# Antibody variants against large ribosomal subunit protein uL14A

Target, uL14A: MSRGRGAASGTKYRMTLGLPVQAIMNCADNSGAKNLYIVSVFGTGARLNRLPAASCGDMVLATVKKGKPDLRKKIMPAIVVRQRKAWRRKDGVYLYFEDNAGVIVNPKGEMKGSAITGPVAKECADLWPRIASNAGTVV

Starting antibody Fv, with its heavy chain (HC) and light chain (LC) each numbered sequentially: VH: QVQLVQSGAEVKKPGASVKVSCKAFGYTFTNSYIHWVRQAPGQGLEWVGWIAANSAYTNYAQKFQGRVTMTRDTSISTAYMELSRLRSDDTAVYYCARLLAGGRYLDIWGQGTMVTVSS VL: DIQMTQSPSSVSASVGDRVTIACRASESVNYRLNWYQQRPGKAPQLLIYAASSLYSGVPSRFSGSGSGTDFTLTINSLQPEDFATYYCQQSHVMVPTFGGGTKLEIK

The two are predicted to dock like this:
Amino acid sequence: MSRGRGAASGTKYRMTLGLPVQAIMNCADNSGAKNLYIVSVFGTGARLNRLPAASCGDMVLATVKKGKPDLRKKIMPAIVVRQRKAWRRKDGVYLYFEDNAGVIVNPKGEMKGSAITGPVAKECADLWPRIASNAGTVV
Amino acid sequence: QVQLVQSGAEVKKPGASVKVSCKAFGYTFTNSYIHWVRQAPGQGLEWVGWIAANSAYTNYAQKFQGRVTMTRDTSISTAYMELSRLRSDDTAVYYCARLLAGGRYLDIWGQGTMVTVSS
Amino acid sequence: DIQMTQSPSSVSASVGDRVTIACRASESVNYRLNWYQQRPGKAPQLLIYAASSLYSGVPSRFSGSGSGTDFTLTINSLQPEDFATYYCQQSHVMVPTFGGGTKLEIK
């Protein structure tokens, strides 16, 4: 029941951070990358003395460990679309995905691929219209 | 005390290059991005680019592509910006500014480095 | 690039006045809008992040509001130290952009 109302929309509530630096996530797009190794994080709020970690909807810098040769050995921006670590929504429901997954983007947030395999967290889709448009399912 | 300390003012002739340094104190340098922002006299702020301190990944404004190089030395917690083929309209104060990994704002700024390009 | 347009370019006001500065983005930046203050001869300083969150040590007379494309910075009961130039900056994408600035002058 995703009924984006558009009031102050795009606000990301605090989520449990499921993907620290050095985590590996699946690549959910059709770019030719199979996984993504997180090198650094652009999150929603940094704190001194905290290990950087990401949640759904965060941008990261990542490298491809498996996939097309021309994608390996490059650092590329990515956006997290699914996380295994459960998080609480405002209605008190806890959600989690079966995997951690991201999609490759450019620094402006435009996807390299044209399609996303599997569901996309609503928190991510609300922040990134270009990801929402390529998502088959938003949960 | 968290701070960024920049190298001193420079006077250059057109066609020369300048390299400005930005040394970080009081925090883990590799847990940040260093942005470079310039300000011509009487003008607003103009983003030049950033470097990720842990990976050396860079992103430059299109206007400076091909003329700017950003580097860093993690052993001395220092970022550098080099601008080549200088022209008079490159005269500005050049700031470095920290973006902590996981954040989305520039919370600590260096004091600025005046670069003057004149004949 | 996402263009950021500030208005007015300058404003004159007296100590104790309330001032509002506008910032408009050329496309939605959600809540990812920062405000900076630059006093004459000094580096910019962060005031507001995420549209409305006060940075540590910033007086409560500063407030930010808005989302999407339209944002405002409000300064209640101006103090002598508030006479400075104010910049908005989007942080939605990895390529940041600044507004043109608003100079706040004493009347």
């Amino acid at each position: 029941m995703s009924r984006g109302r558009g009031a102050a929309s795009g606000t990301k509530y605090r989520m449990t951070l499921g993907l620290p630096v050095q985590a590996i996530m699946n690549c959910a797009d059709n770019s030719g990358a199979k996984n993504l190794y997180i090198v650094s994080v652009f999150g929603t709020g940094a704190r001194l003395n905290r290990l950087p970690a990401a949640s759904c909807g965060d941008m990261v810098l990542a490298t491809v460990k498996k996939g097309k040769p021309d994608l390996r050995k490059k650092i590329m921006p990515a956006i997290v679309v699914r996380q295994r670590k459960a998080w609480r929504r405002k209605d008190g429901v806890y959600l989690y995905f079966e995997d951690n997954a991201g999609v490759i983007v450019n620094p402006k947030g435009e996807m390299k691929g044209s399609a996303i395999t599997g569901p996309v967290a609503k928190e991510c889709a609300d922040l990134w219209p270009r990801i929402a448009s390529n998502a088959g399912t938003v949960v | 005390q968290v701070q960024l300390v920049q190298s001193g003012a420079e006077v250059k002739k057109p066609g020369a290059s300048v390299k400005v340094s930005c040394k970080a104190f009081g925090y883990t340098f590799t847990n940040s991005y260093i942005h470079w922002v310039r300000q011509a006299p009487g003008q607003g702020l103009e983003w030049v680019g950033w470097i990720a301190a842990n990976s050396a990944y860079t992103n430059y404004a299109q206007k400076f592509q091909g003329r700017v190089t950003m580097t860093r030395d993690t052993s001395i917690s220092t970022a550098y910006m080099e601008l080549s083929r200088l022209r008079s309209d490159d005269t500005a104060v050049y700031y470095c500014a920290r973006l902590l990994a996981g954040g989305r704002y520039l919370d600590i700024w260096g004091q600025g480095t005046m670069v003057t390009v004149s004949s | 690039d996402i263009q950021m347009t500030q208005s007015p370019s300058s404003v004159s006001a007296s100590v104790g006045d309330r001032v509002t500065i506008a910032c408009r983005a050329s496309e939605s930046v959600n809540y990812r809008l920062n405000w900076y203050q630059q006093r004459p001869g000094k580096a910019p300083q962060l005031l507001i992040y995420a549209a409305s969150s006060l940075y540590s040590g910033v007086p409560s007379r500063f407030s930010g509001s808005g989302s999407g494309t339209d944002f405002t910075l409000t300064i209640n009961s101006l103090q002598p130290e508030d006479f400075a130039t104010y910049y908005c900056q989007q942080s939605h994408v990895m390529v940041p952009t600044f507004g043109g600035g608003t100079k706040l002058e004493i009347k």

All structures and outcomes here are computed predictions, and none has been measured in an experiment.

## Candidate 1: HC S55Y

HC S55, in CDR-H2, only grazes target V39 and I75. Replacing it with tyrosine is predicted to weaken binding, so the starting design remains the parent, the best design so far.

The ring rests against both hydrophobic residues, but neighbouring HC N54 loses its hydrogen bond to the backbone of target V39. Making room for so bulky a side chain may cost more than the added contact returns.

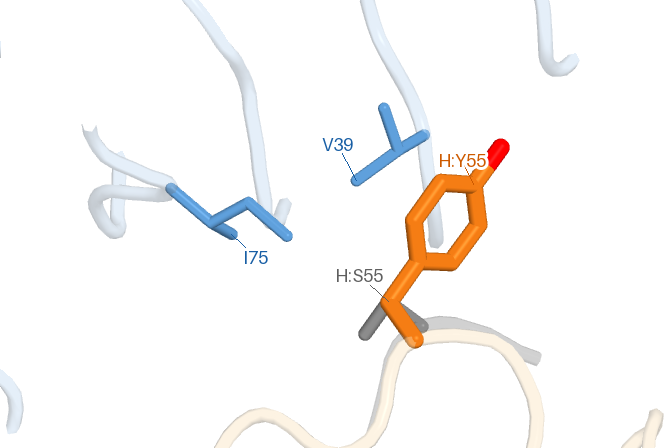
HC S55Y beside target V39 and I75, with the old side chain in gray, the new one in orange and target residues in blue. Dashes in these pictures mark polar contacts in a single prediction; the text goes by what most predictions agree on, which may be fewer bonds.

## Candidate 2: HC N54E

This replacement turns HC N54, the hydrogen-bond partner of the target V39 backbone, into glutamate. The modelled interface deteriorates, and the parent stays.

The glutamate cannot be placed reliably, so any explanation is tentative. It is longer than asparagine, is negatively charged and has no side-chain hydrogen to donate to a backbone carbonyl.

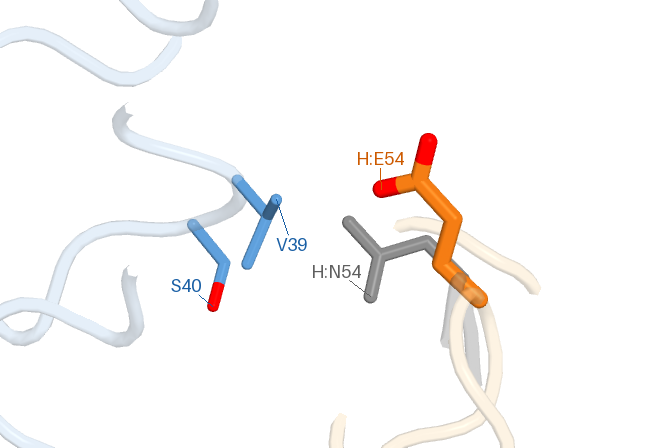
HC N54E with target V39 and S40.

## Candidate 3: HC Y33R + LC Y31L

Two tyrosines change, to arginine and leucine respectively. HC Y33, in CDR-H1, hydrogen-bonds to target S40 and lies against F42 and L61, while LC Y31, in CDR-L1, touches target T11 and K12. The pair is predicted to diminish binding sharply and is dropped.

Neither new residue has a well-defined position. Arginine seems a poor substitute for a ring on a hydrophobic patch, though this candidate cannot separate the two effects.

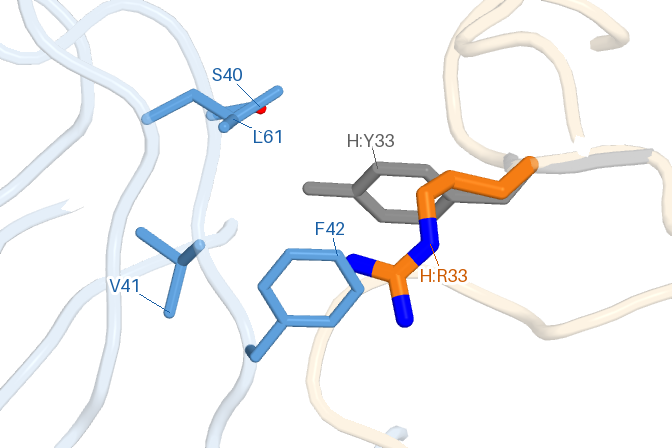
HC Y33R, overlaid on the parent's pose, with target S40, V41, F42 and L61.

## Candidate 4: LC V93T

LC V93, in CDR-L3, leans on target K108 and becomes threonine. The modelled interface improves, making this the new parent.

Threonine touches the same lysine, so the contacts alone do not explain the gain. A similar shape bearing a hydroxyl may be more comfortable beside a charged residue.

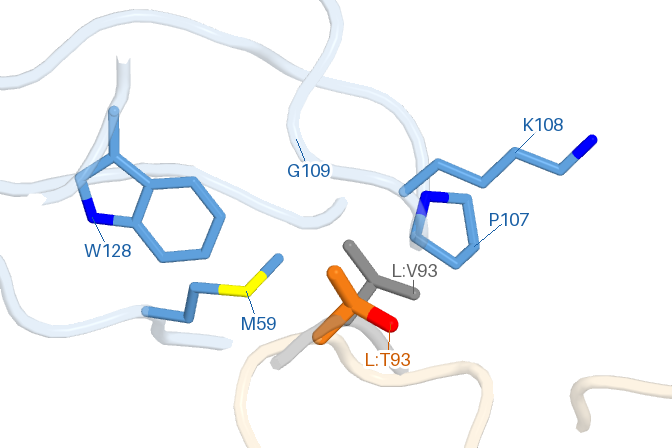
LC V93T among target M59, P107, K108 and W128.

## Candidate 5: HC A101Q

HC A101, in CDR-H3, makes only glancing contact with target V41 and R50. Glutamine here is predicted to strengthen binding and is carried forward.

The longer side chain reaches target S40 and P52 and hydrogen-bonds to the V41 backbone. The loop's backbone bonds shift too: HC G102 loses one to target V41, and HC G103 gains one to target G43. Glutamine probably helps by combining reach with an amide suited to exposed backbone.

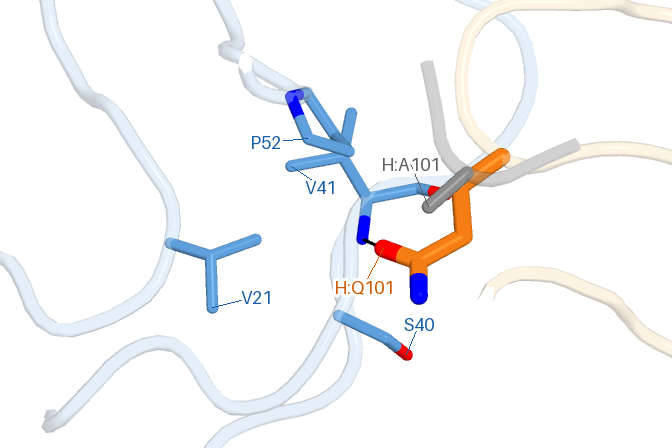
HC A101Q with target V21, S40, V41 and P52.

## Candidate 6: HC S55N + LC S91I

HC S55, which brushes target V39, L61 and I75, becomes asparagine. LC S91, in CDR-L3, has no lasting target contact and becomes isoleucine. Together they are predicted to boost binding, and both enter the parent.

HC N55 settles against target I75, and nearby HC Y57 picks up target P77. LC I91 still makes no consistent contact with the target. The gain could come from a snugger CDR-H2, from isoleucine supporting the antibody's own loops, or both.

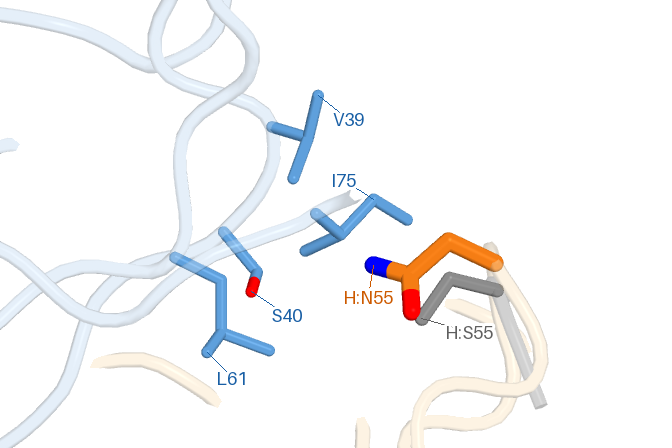
HC S55N with target V39, S40, L61 and I75.

## Candidate 7: LC Y31F

Phenylalanine removes the hydroxyl from LC Y31, which sits against target T11 and K12. Predicted binding is essentially unchanged, so the parent keeps tyrosine.

The ring holds on to target K12 and trades T11 for T44 and A46. Elsewhere, LC Y49 gains target R47, while HC Y33 loses target L61. These shifts may cancel, and the hydroxyl appears dispensable.

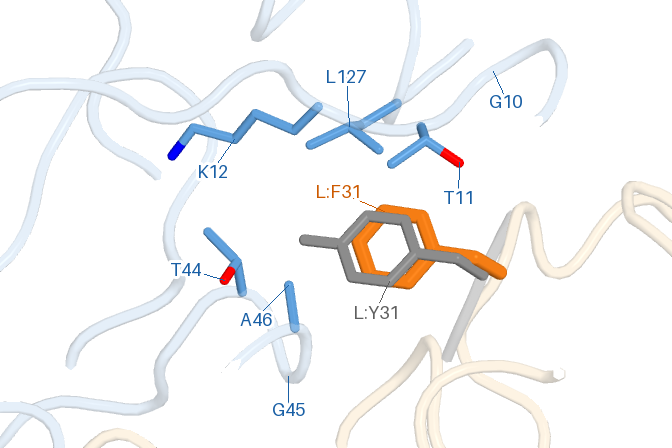
LC Y31F near target T11, K12, T44 and A46.

## Candidate 8: LC N30L

LC N30, in CDR-L1, touches target L127, a helix residue. With leucine in its place, the modelled interface deteriorates severely, and the replacement is discarded.

Leucine still touches target L127, so the contacts offer no clear cause. One possibility is that the loop needs a small polar residue here to keep its shape or stay hydrated.

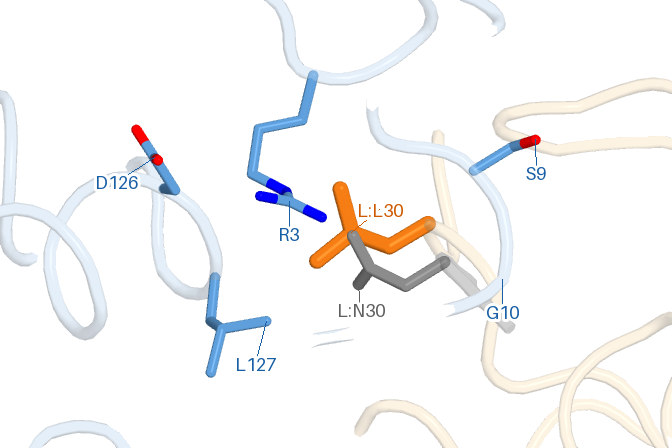
LC N30L near target S9, G10, D126 and L127.

## Candidate 9: HC N55V + LC N30S

Valine replaces HC N55, next to target I75, and serine replaces LC N30, next to target L127. The modelled interface holds about level, and the parent stands.

Valine adds target V39, whereas serine only skims target L127. HC Q101 gains a hydrogen bond to target S40, and HC W50 loses contact with target L61. The replacements may each be neutral or may offset one another.

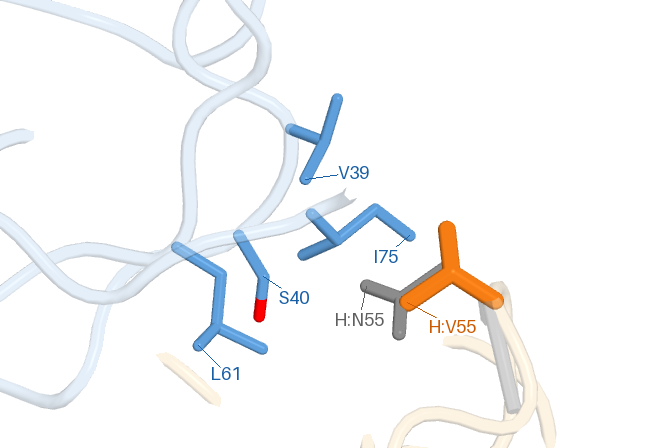
HC N55V with target V39, S40, L61 and I75.

## Candidate 10: HC Q101A

HC Q101 contacts target S40 and P52 and bonds to the V41 backbone. Returning it to alanine is predicted to weaken binding, so glutamine stays.

Alanine scarcely reaches target V41 and P52, and the side-chain hydrogen bond is gone. This mirrors candidate 5 and supports the idea that glutamine's length and polar tip matter.

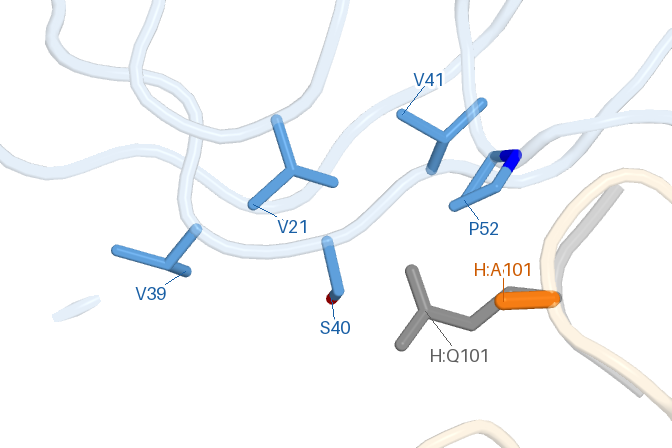
HC Q101A with target S40, V41 and P52.

## Candidate 11: HC N55I + HC L99K

HC N55, resting on target I75, becomes isoleucine. HC L99, in CDR-H3, has no persistent target contact in the parent and becomes lysine. The combination is predicted to strengthen binding and becomes the parent.

Isoleucine spans target V39, L61 and I75. Lysine lies along target F42 and hydrogen-bonds to its backbone. LC I91 now meets F42 too, although HC Y57 loses target P77. Both replacements plausibly help, one covering a hydrophobic patch and the other pairing a long hydrocarbon stem with a hydrogen-bond donor, but neither is tested alone.

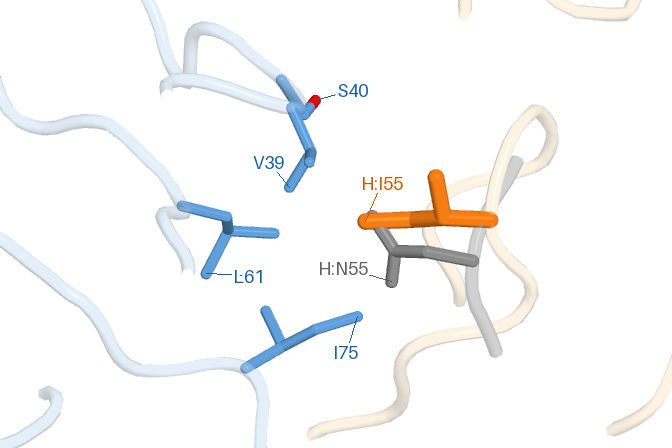
HC N55I with target V39, S40, L61 and I75.

## Candidate 12: HC Y57D + HC G103S

HC Y57, in CDR-H2, covers target L61 and I75 and becomes aspartate. HC G103, in CDR-H3, lightly touches target F42, G43 and G45 and becomes serine. This is predicted to diminish binding greatly, and neither replacement is kept.

Where the new residues sit is uncertain. Aspartate would put a charge against hydrophobic side chains, and serine could crowd or stiffen a glycine-containing turn. Either or both could be responsible.

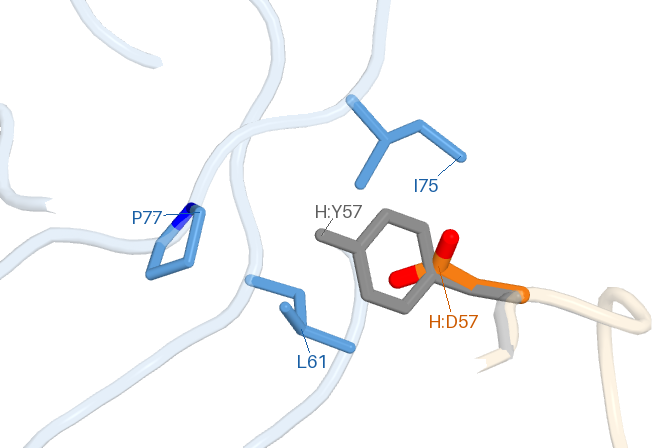
HC Y57D, overlaid on the parent's pose, with target L61, I75 and P77.

## Candidate 13: LC Y31T

LC Y31, which in this parent leans on target K12, becomes threonine. Predicted binding stays about the same, leaving the parent in place.

Threonine hydrogen-bonds to target K12, while HC R104 loses its bond to the target G43 backbone. A small polar contact can apparently stand in for the ring here.

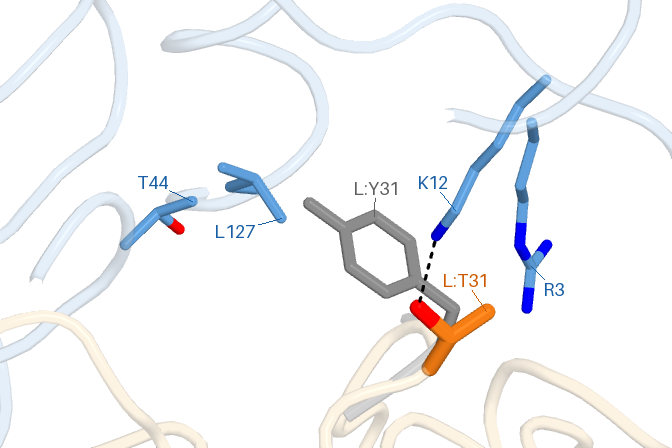
LC Y31T with target R3, K12, T44 and L127.

## Candidate 14: HC N54R + HC G102E

Arginine replaces HC N54, which bonds to the target V39 backbone. Glutamate replaces HC G102, a CDR-H3 residue that skirts target G43, T44, G45 and R47. The modelled interface neither improves nor deteriorates appreciably, and the parent is retained.

Arginine finds no stable partner on the target, while HC E102 forms a backbone-to-backbone hydrogen bond with target T44. LC R32 also ends up near the similarly charged target K12. The new bond may compensate for the lost one, though the individual effects are unresolved.

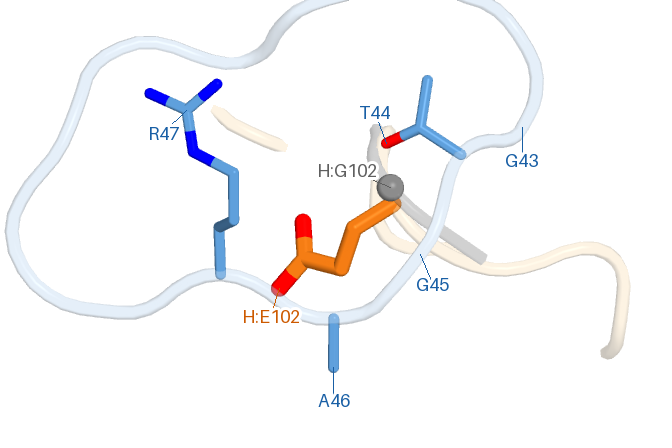
HC G102E beside the target loop from G43 to R47.

## The resulting design

The best design overall is candidate 11, which carries HC S55I + HC L99K + HC A101Q + LC S91I + LC V93T. These replacements are predicted to strengthen binding greatly over the start, and the interface is modelled with confidence.

Final sequence: VH: QVQLVQSGAEVKKPGASVKVSCKAFGYTFTNSYIHWVRQAPGQGLEWVGWIAANIAYTNYAQKFQGRVTMTRDTSISTAYMELSRLRSDDTAVYYCARKLQGGRYLDIWGQGTMVTVSS VL: DIQMTQSPSSVSASVGDRVTIACRASESVNYRLNWYQQRPGKAPQLLIYAASSLYSGVPSRFSGSGSGTDFTLTINSLQPEDFATYYCQQIHTMVPTFGGGTKLEIK

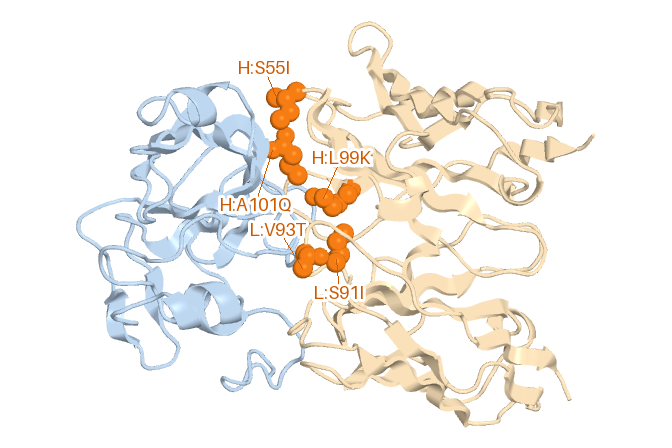
The whole final complex, with the target in pale blue, the antibody in pale orange and side chains that differ from the start as orange spheres.

## What uL14A wants from a binder

The predictions favor hydrophobic cover for target V39, F42, L61 and I75, supplied by the rings of HC Y33, W50 and Y57 and the branched side chains of HC I55 and LC I91. LC M94 extends that cover to target M59, P77 and P107. Beside target K108, they favor polar threonine over valine at LC 93, with LC D1 providing a salt bridge.

They also favor side chains that can hydrogen-bond to the target backbone between V39 and G43: HC N54, K99, Q101 and R104. Glutamine at HC 101 has the clearest support, having been tested alone in both directions.

LC 31 is more forgiving, accepting tyrosine, phenylalanine or threonine. The predictions argue against tyrosine at HC 55, glutamate at HC 54 and especially leucine at LC 30. Exchanging HC Y33 or Y57 for a charged residue also looks risky, although both were tried only alongside another replacement.